# Substitutions in a nanobody against an Arthrobacter DUF6966 protein

Our target was a DUF6966 domain-containing protein from an unclassified Arthrobacter: MEILSPAAEVSALNIQQPVEEIRDEILSAAAAVRAAARLENDEWRSGVAARIEELFAGVTEAGDLRERAADCLGLYGGMGSFSDVGTELMSDAVSKLRVPLVRARAFEAE

We began with this 118-residue nanobody: QVQLVESGGGLVQAGGSLRLSCVVSGSVFRKSNVGWYRQAPGKQRELVAAINPLGVPRYVDSVKGRFTISKDNAKKTVYLQMNSLKPEDTADYFCNLYYNGDGELDVWGQGTQVTVSS

Every structure and binding outcome here was computed, and none was measured in an assay. Numbering runs sequentially along each chain, not by an antibody scheme.

The target site comprised a helical stretch carrying W44, V48, R51 and L55, another carrying D71 through L75, and a glycine-rich loop from G77 to G80.

In the binder's CDR1, R30 formed a salt bridge with target D71, and N33 hydrogen-bonded to the backbone of target G74. CDR2 laid N52, P53, L54 and V56 against the helices, while its R58 reached target W44 and G80. In CDR3, Y98 rested on the target loop, and N100 bonded to the backbone of target Y76.

## Round 1: R30W+N33L+R58W

The R30W+N33L+R58W variant was predicted to bind far worse than the start, and was dropped. It could not be placed reliably. Three polar side chains had become hydrophobic, presumably sacrificing their bonds to target D71, G74 and G80.

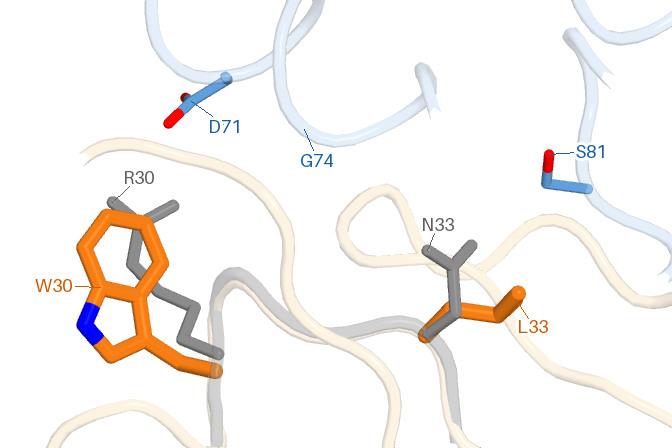
R30W and N33L, laid onto the earlier pose near target D71, G74 and S81, with old side chains gray, new ones orange and target residues blue. These views use one predicted model apiece and draw its polar contacts as dashes; the text counts only contacts that most of the models share.

## Round 2: N100L

Computed against the start, N100L came out negative for binding. Leucine has no amide to offer the backbone of target Y76, and it only grazed that residue and its neighbors. Apparently it gave up a hydrogen bond for very little packing.

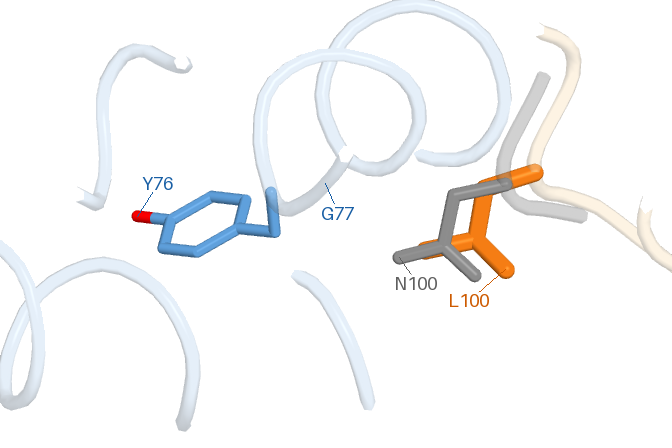
N100L beside target Y76 and G77.

## Round 3: N52D

Our model estimated that N52D boosted binding, making this the current lead. Aspartate kept asparagine's packing against target L75 and added a hydrogen bond to target W44, plausibly because a carboxylate is a good acceptor for the indole NH. Binder V56 also gained contact with target W44 and G47, and binder R58 no longer sat near the like charge of target R45.

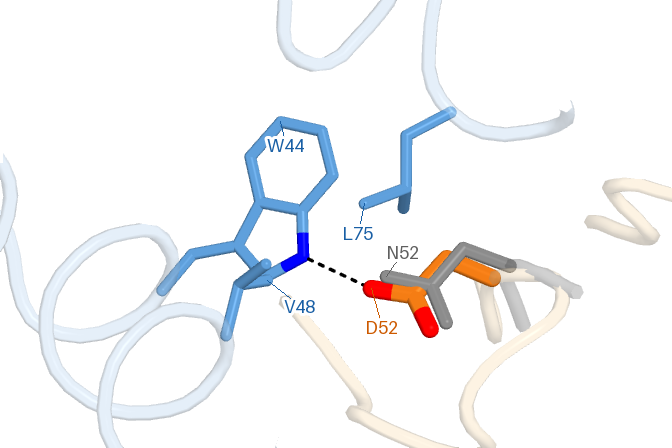
N52D with target W44, V48 and L75.

## Round 4: K31L

K31L, by prediction, left the binder holding less tightly than the current lead. Lysine had only brushed target D71, whereas leucine packed against it, a poor chemical match for a carboxylate. Binder N100 also lost its hydrogen bond.

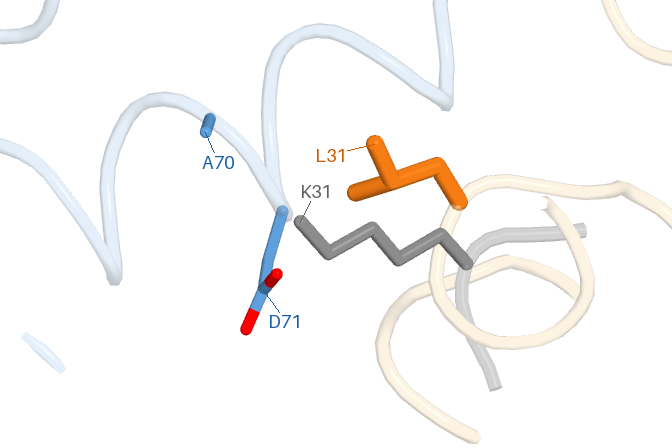
K31L beside target A70 and D71.

## Round 5: D52W+R58W+Y98S

The D52W+R58W+Y98S variant was expected to bind far less avidly than the current lead. No trustworthy arrangement emerged. The substitutions removed the side chains bonding to target W44 and G80, along with the ring covering target G77 and G78, so we could not apportion blame.

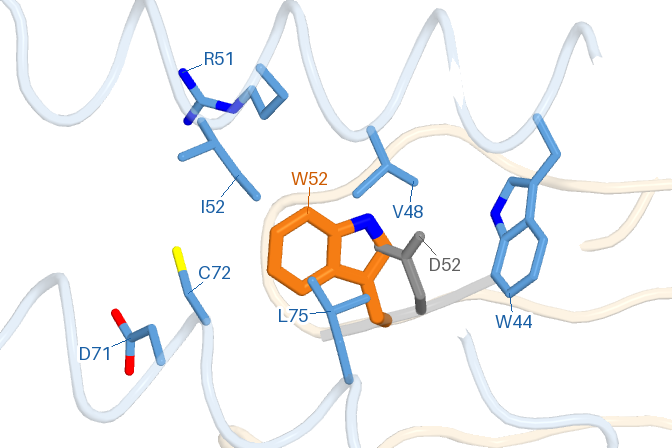
D52W among target residues including W44, V48 and L75.

## Round 6: R30K+L54F+R58Q

Had R30K+L54F+R58Q been adopted, the modelled grip would have been far weaker. The binder's position became uncertain. Lysine preserved the charge that had paired with target D71, but phenylalanine may have crowded leucine's seat between the helices, and glutamine may have fallen short of target G80.

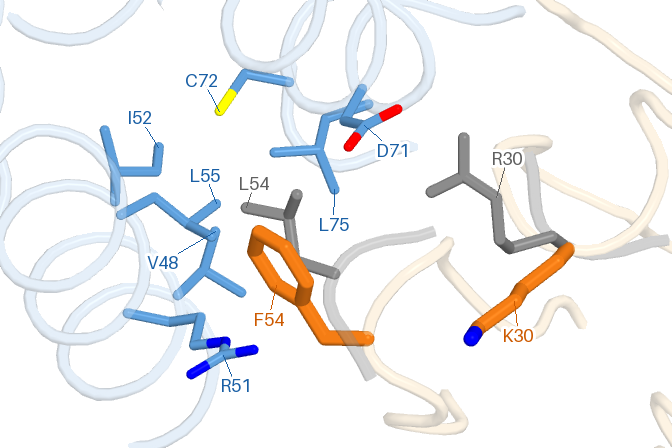
L54F and R30K near target R51, L55, D71 and L75.

## Round 7: R58S

The R58S variant was dropped, with far worse predicted binding. Serine still touched target W44, but the hydrogen bond to the target G80 backbone disappeared, as did binder N100's bond to target Y76. This single substitution suggested that serine was too small to do arginine's work here.

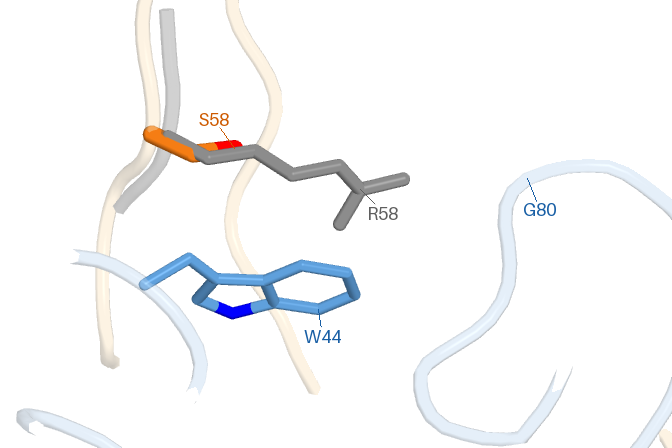
R58S with target W44 and G80.

## Round 8: P53Y+V56I+Y98L

Against the current lead, P53Y+V56I+Y98L computed as strongly negative for binding. There was no dependable complex to inspect. Binder P53 had rested on target G74, and binder V56 on the helix around target V48, so extra bulk may have fitted badly. The flat ring against the target loop was gone too.

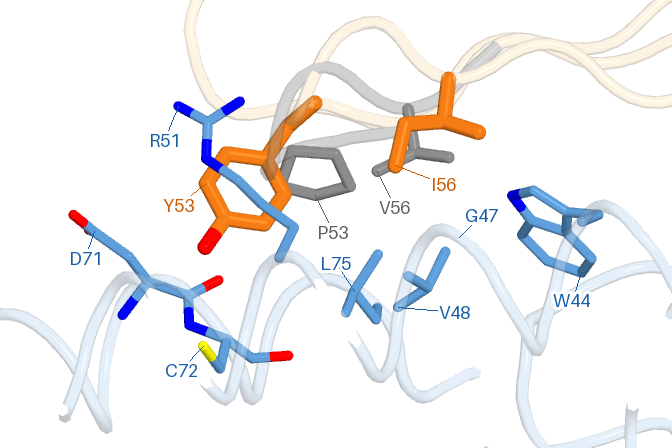
V56I and P53Y near target W44, V48, R51 and L75.

## Round 9: L54F+R58V+Y98N

Our model estimated that L54F+R58V+Y98N greatly diminished binding, and it settled on no clear placement. Valine's side chain could not hydrogen-bond to target G80, asparagine offered the loop less surface, and phenylalanine needed more room between the helices. Any of these might have mattered.

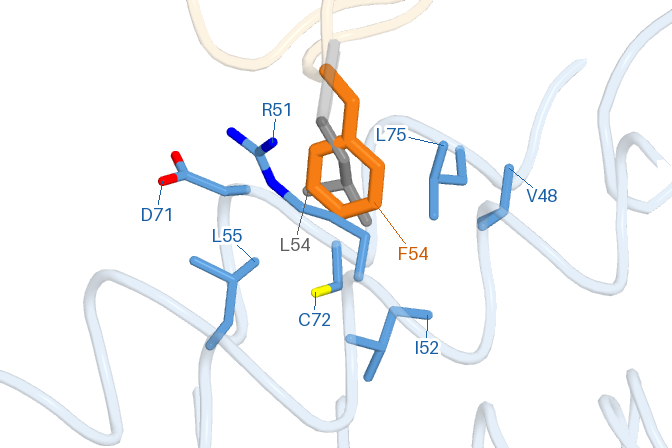
L54F among target R51, I52, L55, C72 and L75.

## Round 10: K31E

K31E probably left the binder attached less tightly, according to the calculation. Lysine had skimmed target D71, and glutamate merely skimmed target G74, so contacts explained little. Repulsion from the acidic D71 was one possibility, and both substitutions at this position had removed a positive charge.

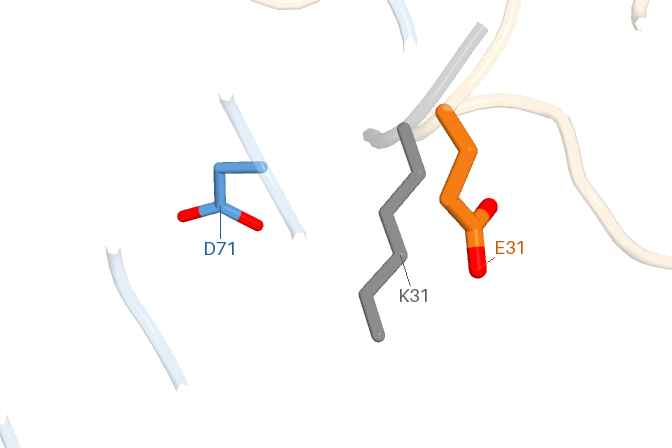
K31E near target D71.

## Round 11: L54V

The L54V variant was predicted to bind less avidly than the current lead. Valine kept the backbone hydrogen bond to target R51 and much of the packing, but no longer reached target I52 or D71. Binder N100's bond also went. Leucine's extra length seemed useful.

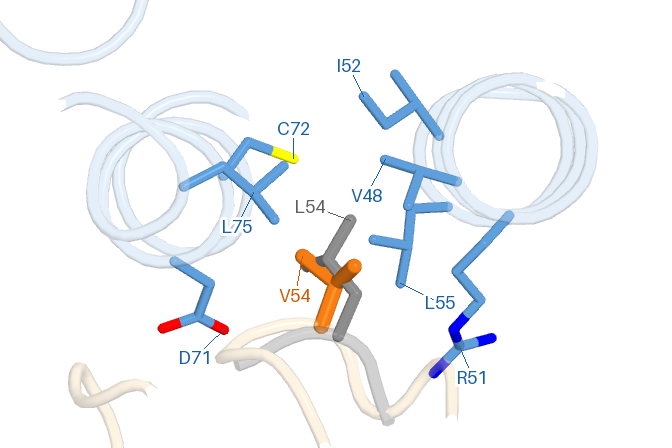
L54V with target R51, I52, D71 and L75.

## Round 12: R30P+L54I+R58S

With R30P+L54I+R58S, the target was expected to be held far more weakly. Proline lost the salt bridge to target D71, serine found no stable partner, and isoleucine kept most of leucine's contacts but missed target I52. CDR3 also let go of target G77 and its bond to Y76. R58S had been costly alone and could explain much of this.

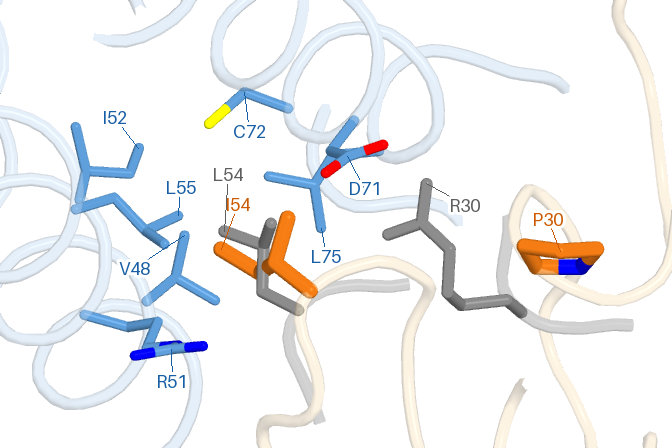
L54I and R30P near target R51, I52, D71 and L75.

## Round 13: P53A+N100L

The P53A+N100L variant was a keeper, predicted to bind better, and both substitutions joined N52D in the current lead. Alanine stayed against target G74, leucine traded the hydrogen bond for packing against target Y76, and binder K31 gained a salt bridge to target D71.

Recall that N100L alone had fared worse. Perhaps removing proline let the binder settle differently, but N52D was now present too, so we could not credit alanine alone.

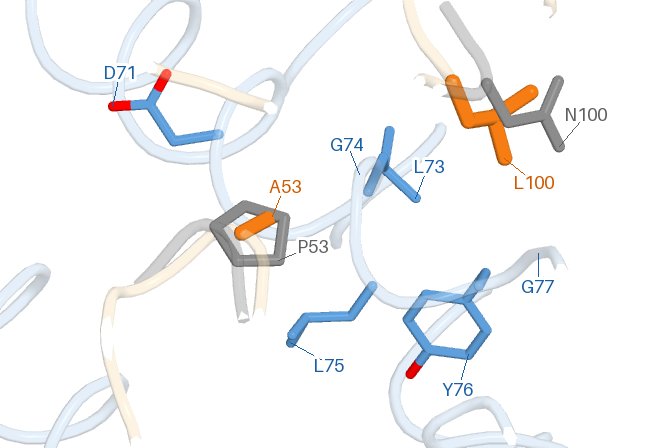
N100L and P53A with target D71, G74 and Y76.

## Round 14: R58K+Y98W+L100I

Computed against the new lead, R58K+Y98W+L100I was sharply negative for binding. Lysine stayed on target W44 without bonding to G80, and tryptophan met target S81 instead of G77 and G78. Isoleucine still touched target Y76, so the altered hold on the loop seemed the likelier cause.

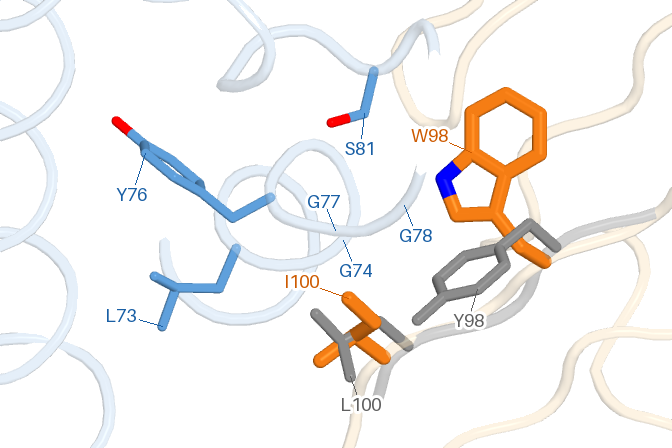
L100I and Y98W near target Y76, G77, G78 and S81.

## Round 15: A53L+P57V+R58H

Our model estimated that A53L+P57V+R58H improved binding, and all three entered the current lead. Where alanine had touched only target G74, leucine also reached D71 and L75. Binder position 57 hardly met target W44 before or after. Histidine kept the W44 packing but lost the bond to target G80, which was therefore dispensable in this setting.

Elsewhere, framework Y37 gained a hydrogen bond to the target M79 backbone, binder Y98 reached target G74, and binder L100 reached target L73. Binder L54 withdrew from target L55, D71 and C72. No single substitution could claim this broad rearrangement.

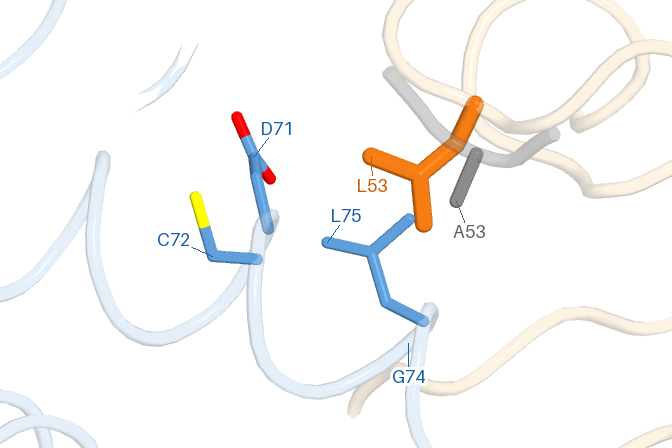
A53L with target D71, C72, G74 and L75.

## Round 16: N33L+L53G+L54F

N33L+L53G+L54F left the binder, as modelled, holding far less tightly, with no well-defined position. Leucine could not reproduce asparagine's bond to target G74, glycine had no side chain to lay on target D71 and L75, and phenylalanine added bulk beside target R51.

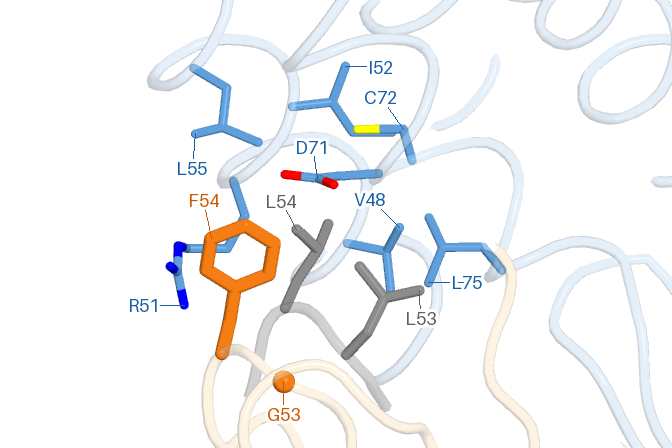
L54F and L53G, laid onto the earlier pose near target R51, D71 and L75.

## Round 17: L53E+L54F+L100V

The L53E+L54F+L100V variant was expected to bind far less avidly than the current lead. Its placement was unreliable, but glutamate would have brought a negative charge toward target D71, and valine had less reach toward target L73. Every variant containing L54F fared badly, although that substitution was never tried alone.

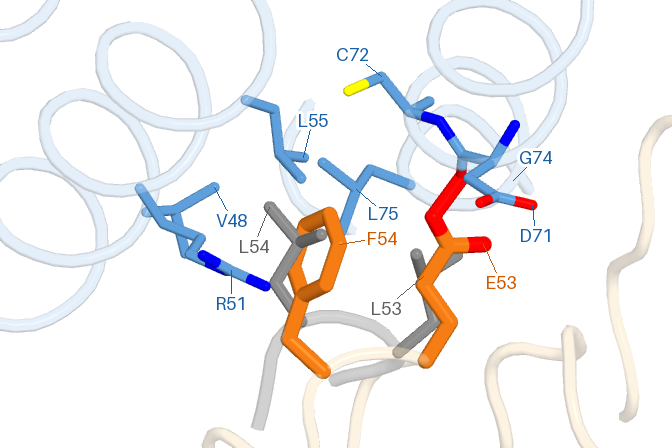
L54F and L53E near target R51, D71, G74 and L75.

## Round 18: Y98T+L100V

Had Y98T+L100V been adopted, the predicted hold would have been weaker. Threonine made no lasting contact where tyrosine had covered target G74, G77 and G78, and valine only grazed leucine's former partners, target L73 and G74. Framework Y37 and W108 both lost target M79. Binder L54 regained target C72, apparently too little to compensate.

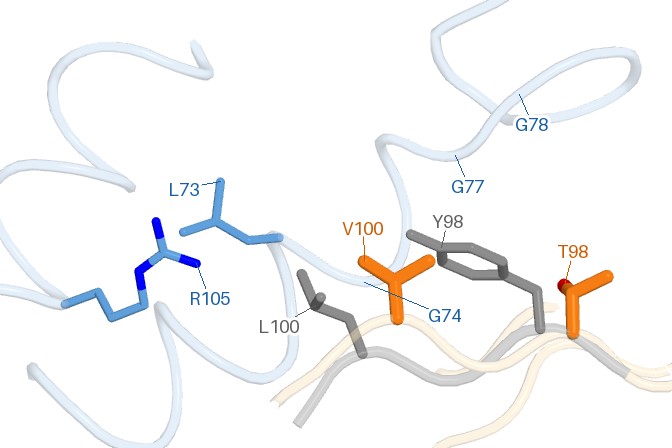
L100V and Y98T near target L73, G74, G77 and G78.

## N52D+P53L+P57V+R58H+N100L

The best design came from round 15 and was predicted to bind far better than the start, with a confidently modelled interface. Its sequence was: QVQLVESGGGLVQAGGSLRLSCVVSGSVFRKSNVGWYRQAPGKQRELVAAIDLLGVVHYVDSVKGRFTISKDNAKKTVYLQMNSLKPEDTADYFCNLYYLGDGELDVWGQGTQVTVSS

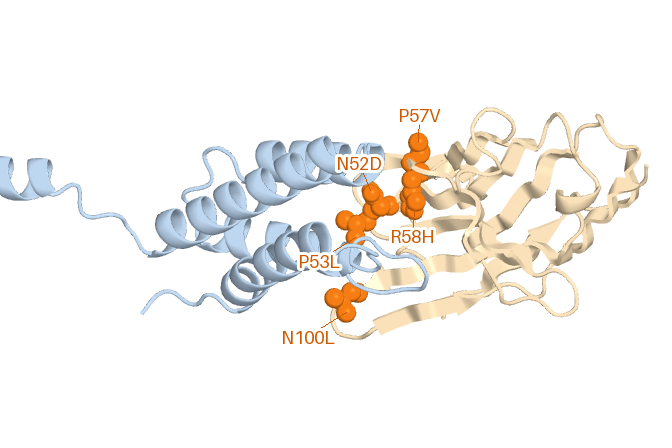
The final complex, with the target pale blue, the binder pale orange and side chains differing from the start as orange spheres.

So what did this target want? On its helices, the predictions favored a CDR2 with aspartate at 52 bonding to target W44, followed by aliphatic side chains: leucines at 53 and 54 and valine at 56. Binder position 58 did best with arginine or, alongside other substitutions, histidine against W44. In CDR1, they favored lysine at 31 near target D71, with binder N33 still bonding to the target backbone.

Around the glycine-rich loop, they favored a flat tyrosine at binder 98 and, once CDR2 had changed, leucine at 100, while framework Y37 and W108 held target M79.

They argued against removing the positive charge at binder 31, shortening 54 to valine, or shrinking 58 to serine. Phenylalanine at 54 and replacements for Y98 also looked unfavorable, though that evidence came only from combined substitutions.